# Design review: a helical minibinder for a PucR family regulator

Target, a PucR family transcriptional regulator from an unclassified Streptomyces (possibly a single domain): MRLEPERRVFAVAELRVPQLVAMAVRQERARCAEALLSGLHEREDWPVLRETLVAWAECGFQLVGTARRLAVHRNTLLYRLAKIEELSTRDVRDPRTAMALYLACLADAL

Starting design, a 71-residue minibinder: SSEAEFEARLEEVRERLLRPYNFFRRMYERALAEGADEEEIEFLRQAIEALGSGEAWEFVVELARRKRAAQ

Structure prediction before any mutation:
Amino acid sequence: MRLEPERRVFAVAELRVPQLVAMAVRQERARCAEALLSGLHEREDWPVLRETLVAWAECGFQLVGTARRLAVHRNTLLYRLAKIEELSTRDVRDPRTAMALYLACLADAL
Amino acid sequence: SSEAEFEARLEEVRERLLRPYNFFRRMYERALAEGADEEEIEFLRQAIEALGSGEAWEFVVELARRKRAAQ
């Protein structure tokens, strides 16, 4: 018996949020939050990208609310999110991915 | 920074985690009311549990302490 392909869009549902991020840390063999932010952390504009990721998660992954919080136009937010996706090779619209990056951003700011 | 300052900043992060927690809780209530598929409901339940139980918090602490020890 095969699972329906459309129901597999939420493979994330098999893993809890802390398990997803803990798995990434274990795969990096005890590396710090910097490993999760590889490709982003080296950027000259990293502070802007980090602020974007934090706002994205704290505003519930909503374009209008996030853009308002960051005091930027929606098109600017879209550009920043697309840049983060390209640099990280991750889909930031996936809640699992966005949450993992958010937690890493919080740890990085400490 | 001192250990006390580090711990105070960690507590600020704990409070910030309430925002995604409240978001997922609202999504969960909506998903139940609208009859979303069970896979989505289970994901939301697990996310709420991880944020509410302190598991997400402990992960941030672990990452932050690893970073601090490496400096």

The site was mostly helical, covering parts of target R26–E34, V54–Q62 and D94–L110, with R69 alongside. The starting binder met it mainly through helices 1 and 3.

Every structure and binding outcome here came from computation, not experiment. Each candidate was made from the current lead and compared with it, and all replacements refer to the binder.

## 1. F6H and E55K

For the F6H/E55K variant, predicted affinity declined sharply. H6 only grazed target L110, as phenylalanine had. The charge reversal in helix 3 brought K55 against target V21, while binder R9 lost contact with target L110. These small changes did not explain so large a drop.

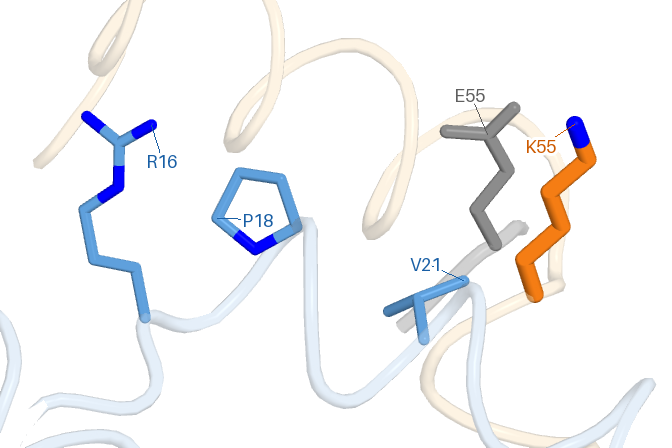
E55K near target R16, P18 and V21, with the old side chain gray, the new one orange and target residues blue. Dashes in these pictures mark polar contacts in a single prediction; the text counts only contacts that most of the models share.

## 2. R19K and A56S

The R19K/A56S candidate had far lower predicted affinity than the current lead. In helix 1, R19 had formed a salt bridge with target E58, whereas the shorter lysine held no lasting contact. In helix 3, polar S56 barely reached target L103, which alanine had rested against. Either loss could have contributed, and the binder also shifted position.

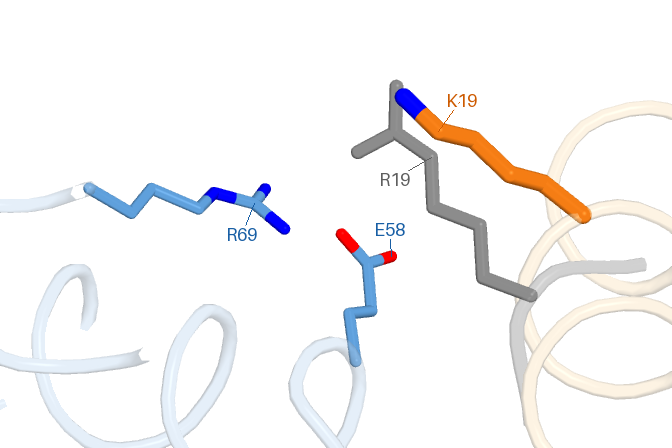
R19K with target E58 and R69.

## 3. V60Y and K67Q

V60Y and K67Q, placed in the current lead, shifted modelled binding very unfavorably. Y60 met the same target residues as valine: L103, L106 and A107. Q67 lay against target A107 but lacked the lysine's hydrogen bonds to the backbone of target D108 and L110. Binder R9, L10 and V13 also lost contacts at the target's C-terminus, suggesting that this end of the interface had loosened.

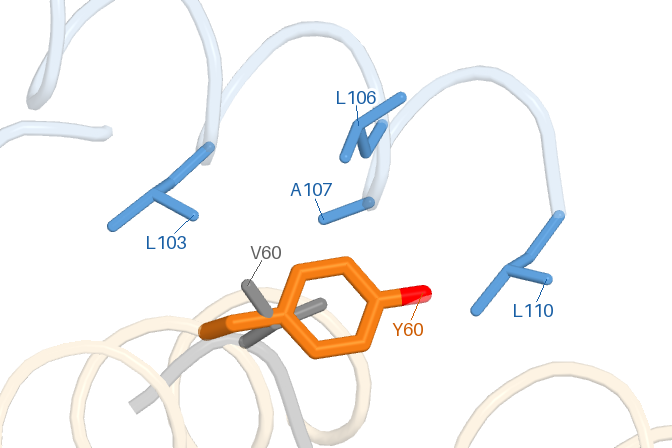
V60Y with target L103, L106, A107 and L110.

## 4. Q46A and F59W

For the Q46A/F59W variant, predicted affinity held about steady. A46 touched target P18, where glutamine had no persistent partner. The larger W59 kept the phenylalanine's contact with target L103 and also reached target R29. The added contact brought no clear benefit, and neither replacement was kept.

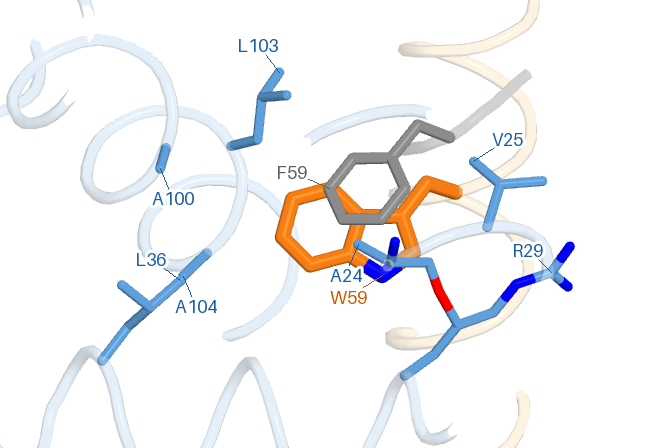
F59W among target residues including V25, R29 and L103.

## 5. R9K and F23M

The R9K/F23M candidate had higher predicted affinity than the current lead. K9 stayed against target L110 but lost the arginine's hydrogen bond to the backbone of target A109. Further along helix 1, F23 had covered target G60 and F61, whereas M23 lay along E58, C59 and G60. Flexible methionine may have followed this turn better than a rigid ring. The binder also resettled, bringing its F43 against target F61. Both replacements were carried forward, their separate effects unknown.

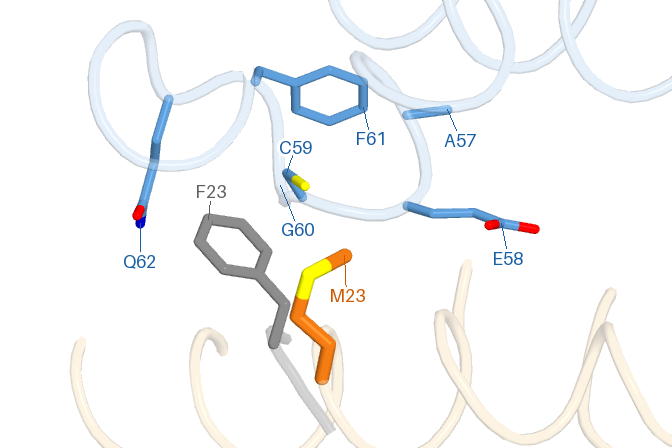
F23M beside target A57 through Q62.

## 6. F6W and A56I

F6W and A56I, placed in the current lead, shifted predicted binding very unfavorably. F6 had skimmed target L110 and A56 had sat against target L103, but this candidate's placement was too uncertain to assign new contacts. Crowding by either larger side chain was only a possibility.

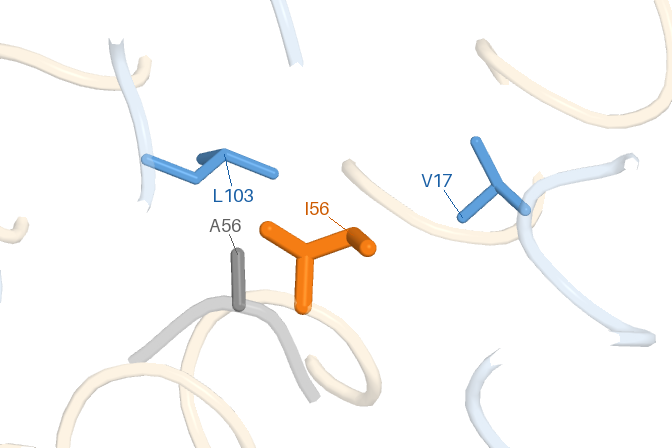
A56I with target V17 and L103.

## 7. E39D and F59I

For the E39D/F59I variant, predicted affinity improved. In helix 2, D39 formed a salt bridge with target R96, where the longer glutamate had found no regular partner. I59 kept the contacts with target R29 and L103 that F59 made in the current lead, so these did not require a ring. The new charge pair, the more compact side chain or both may have helped. Both replacements were kept.

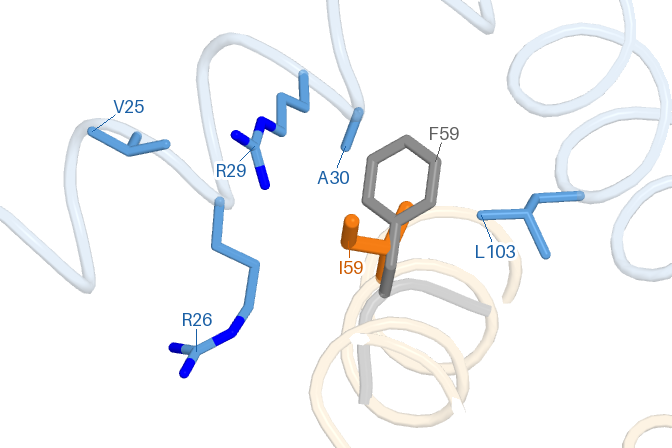
F59I with target V25, R26, R29, A30 and L103.

## 8. A56L and L63F

The A56L/L63F candidate had much lower computed affinity than the current lead. L56 still met target L103, but binder I59 no longer did. L63 had nestled among target A30, A33, E34, A104 and A107, and phenylalanine lost A30. Extra bulk may have kept helix 3 from seating closely on this alanine-rich surface.

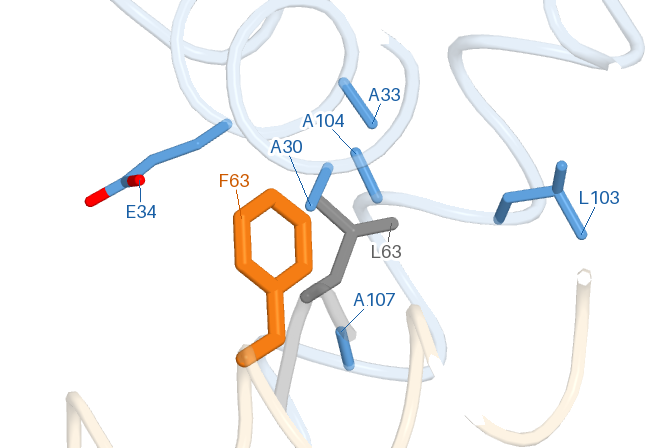
L63F with target A30, A33, E34, L103, A104 and A107.

## 9. F24Y and F43I

F24Y and F43I, placed in the current lead, shifted modelled binding unfavorably. Y24 retained contact with target F61 and M99, with no hydrogen bond to the target for its added hydroxyl. I43 kept target P95 and R96 but lost F61 and M99, and binder M23 left target E58. Thinner coverage of this nonpolar patch may have contributed.

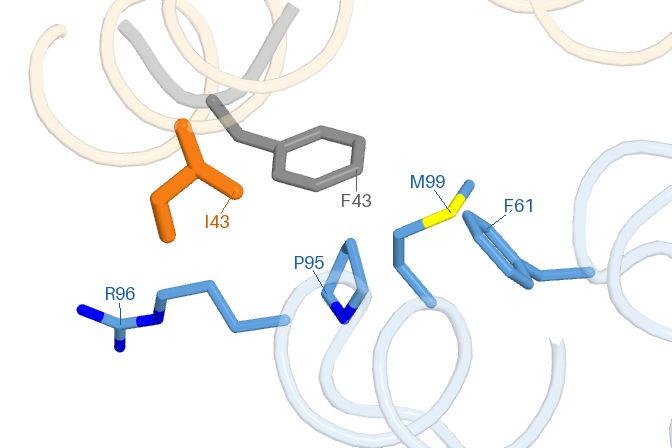
F43I with target F61, P95, R96 and M99.

## 10. R16M and R19L

For the R16M/R19L variant, predicted affinity declined steeply. R16 had paired with target E58 and leaned on target L106, while uncharged M16 only brushed them. L19 grazed target E58, where R19 no longer had a stable contact. Losing the salt bridge probably outweighed any relief from repulsion between binder R16 and target R69.

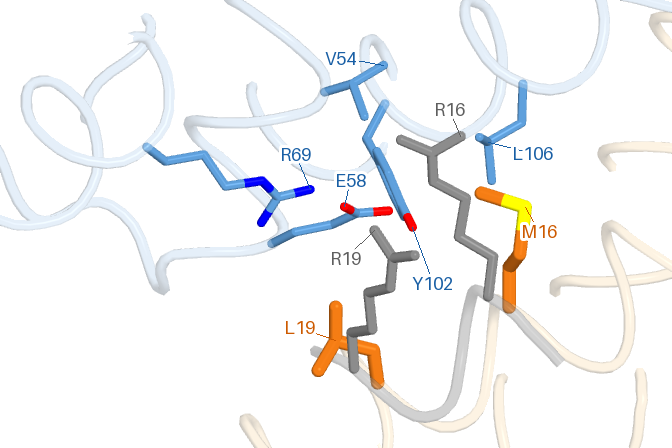
R16M and R19L with target V54, E58, R69, Y102 and L106.

## 11. F43T and L63M

The F43T/L63M candidate had far lower predicted affinity than the current lead. T43 stayed against target P95 and R96 and hydrogen-bonded to R96, but gave up F61 and M99. M63 kept all the leucine's partners and added target L103. The contacts alone did not reveal which replacement was costly.

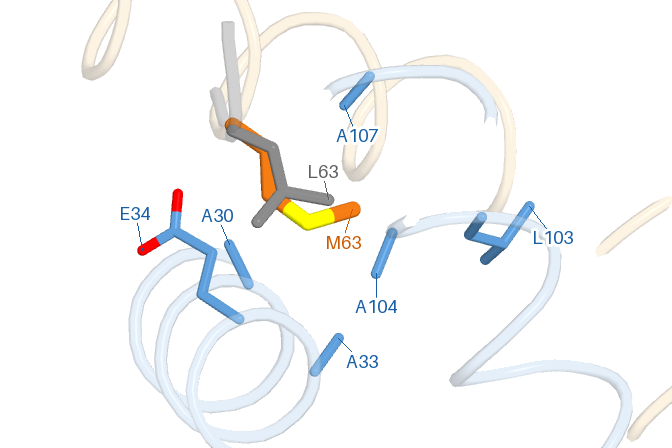
L63M with target A30, A33, E34, L103, A104 and A107.

## 12. E58H and R66K

E58H and R66K, placed in the current lead, left predicted binding about where it was. H58 lost the salt bridge that binder E58 had made with target R26. K66 preserved the arginine's salt bridge to target E34 without its close approach to positively charged target R31. The effects may have cancelled, or both may have been small. Neither replacement was kept.

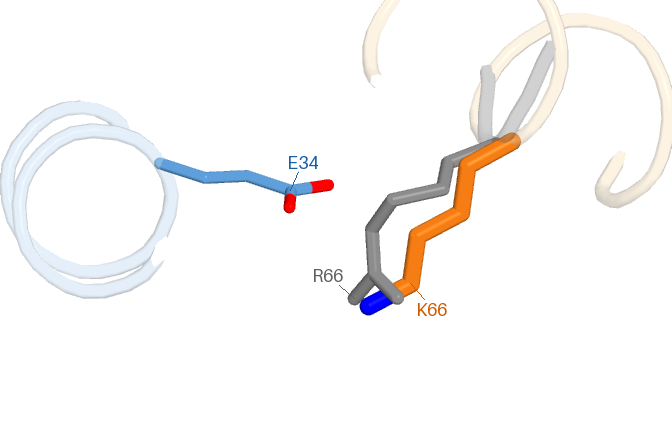
R66K with target E34, the old binder laid onto the new pose.

## 13. F43Y and K67I

For the F43Y/K67I variant, modelled affinity declined sharply. Y43 hydrogen-bonded to the backbone of target P95 but lost F61 and M99. I67 touched target A107 and D108, yet its hydrocarbon side chain could not replace the lysine's hydrogen bonds. As in candidate 3, losing that polar anchor was a plausible cost.

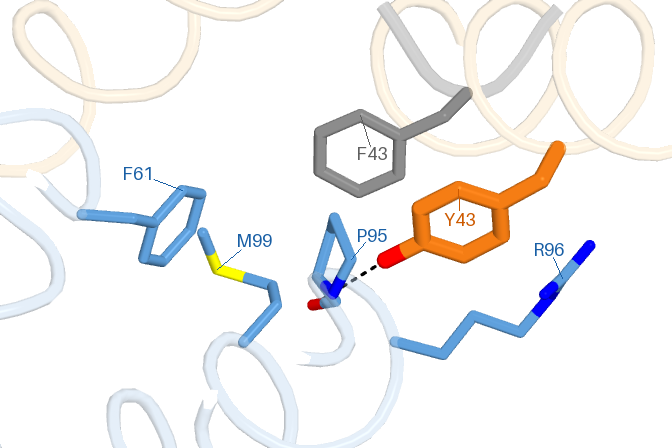
F43Y with target F61, P95, R96 and M99.

## 14. R16Y and R66Q

The R16Y/R66Q candidate had much lower predicted affinity than the current lead. Y16 only skimmed target E58, Y102 and L106, and Q66 lay against target C32. The arginines' salt bridges to target E58 and E34 were gone, and the binder moved. Together with candidate 10, this suggested that target E58 favored a positive partner at binder position 16.

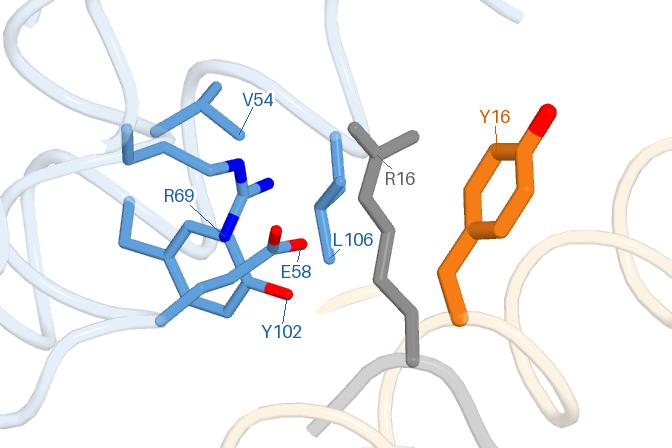
R16Y with target V54, E58, R69, Y102 and L106.

## 15. F43V and L63M

F43V and L63M, placed in the current lead, shifted computed binding very unfavorably. The small V43 held none of the phenylalanine's contacts, while M63 again added target L103. Methionine's greater flexibility may have been a liability here, but both candidates carrying it had also lost F43.

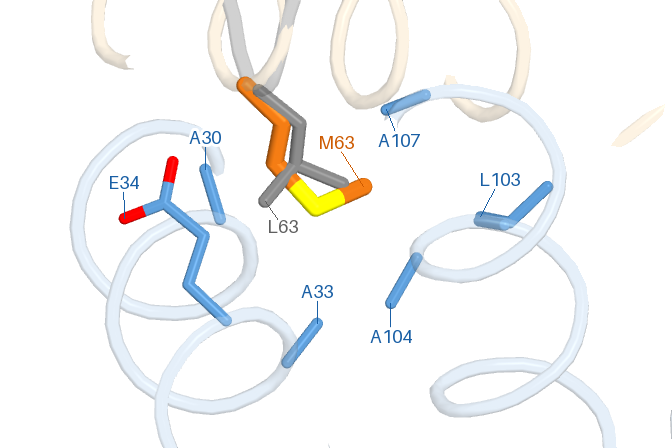
L63M with target A30, A33, E34, L103, A104 and A107.

## 16. P20T and F43T

For the P20T/F43T variant, predicted affinity improved. T20 kept the proline's contact with target Y102 and added a hydrogen bond to it. Removing proline may also have relaxed helix 1, where binder L17 now reached target L103, and F24 and M27 reached target G60. T43 touched target F61 and P95, giving up R96 and M99. Since F43T also appeared in candidate 11, its partner replacement evidently mattered. Both replacements were carried forward.

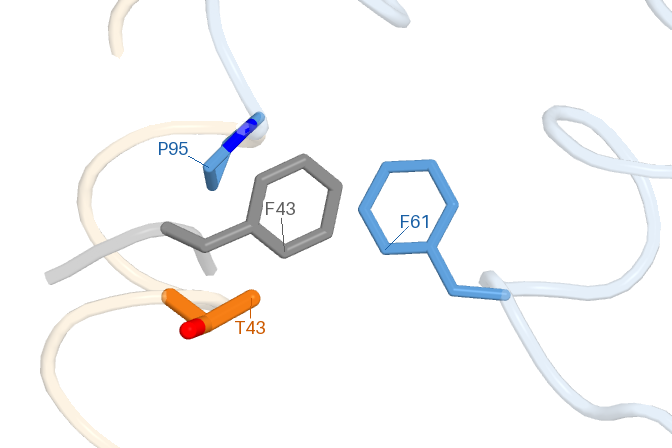
F43T with target F61 and P95, the old binder laid onto the new pose.

## 17. L10Q and A56L

The L10Q/A56L candidate had lower predicted affinity than the current lead. Q10 settled against target L110, which leucine had only grazed. L56 touched target L103 as alanine had, but binder L17 and I59 both lost that residue, and binder E55 lost its salt bridge with target R29. As in candidate 8, the larger side chain may have pushed its neighbors off L103.

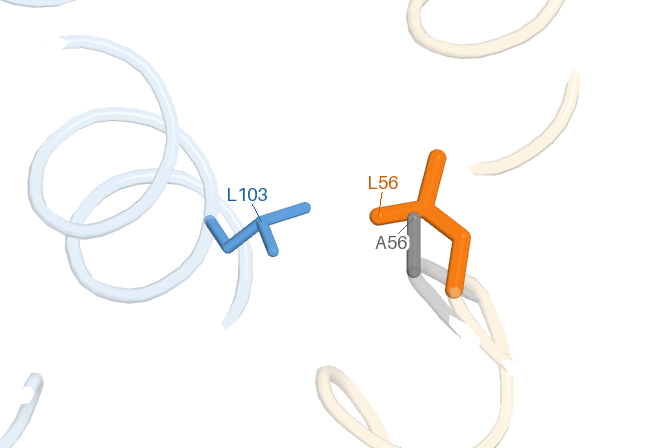
A56L with target L103.

## The final design and what the target wants

Candidate 16 was the best overall, carrying R9K, P20T, F23M, E39D, F43T and F59I. Its predicted binding was far better than the start's, and its interface was modelled with confidence.

Final sequence: SSEAEFEAKLEEVRERLLRTYNMFRRMYERALAEGADEDEIETLRQAIEALGSGEAWEIVVELARRKRAAQ

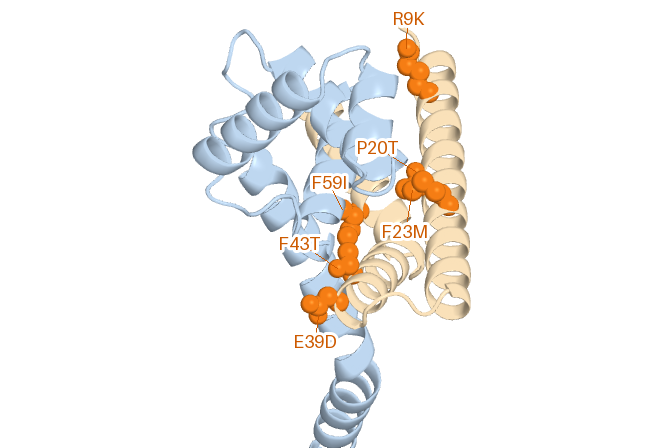
The final complex, with the target pale blue, the binder pale orange and side chains that differ from the start as orange spheres.

The predictions favored a closely fitted nonpolar core. Binder L17, A56, I59 and V60 surrounded target L103, while binder L63 covered target A30, A104 and A107. Position 56 appeared to need alanine, since every candidate with serine, isoleucine or leucine there fared worse. Leucine was likewise preferred at 63.

Beside that core, the predictions favored flexible M23 along target E58–G60, nonpolar F24 against target F61 and M99, and a small hydrogen-bonding residue, T20, at target Y102. Position 43 depended on context, with threonine succeeding only alongside T20.

At the edges, they favored binder R16 opposite target E58 and binder K67 at the backbone of target D108 and L110. K9 and D39 had no listed contacts in the final complex, so their roles remained uncertain.

Because replacements came in pairs, these preferences are inferences. The predictions argued against added bulk at binder positions 56, 60 and 63, uncharged residues at 16 and 67, and, although the contacts did not explain it, replacing F6 or R19.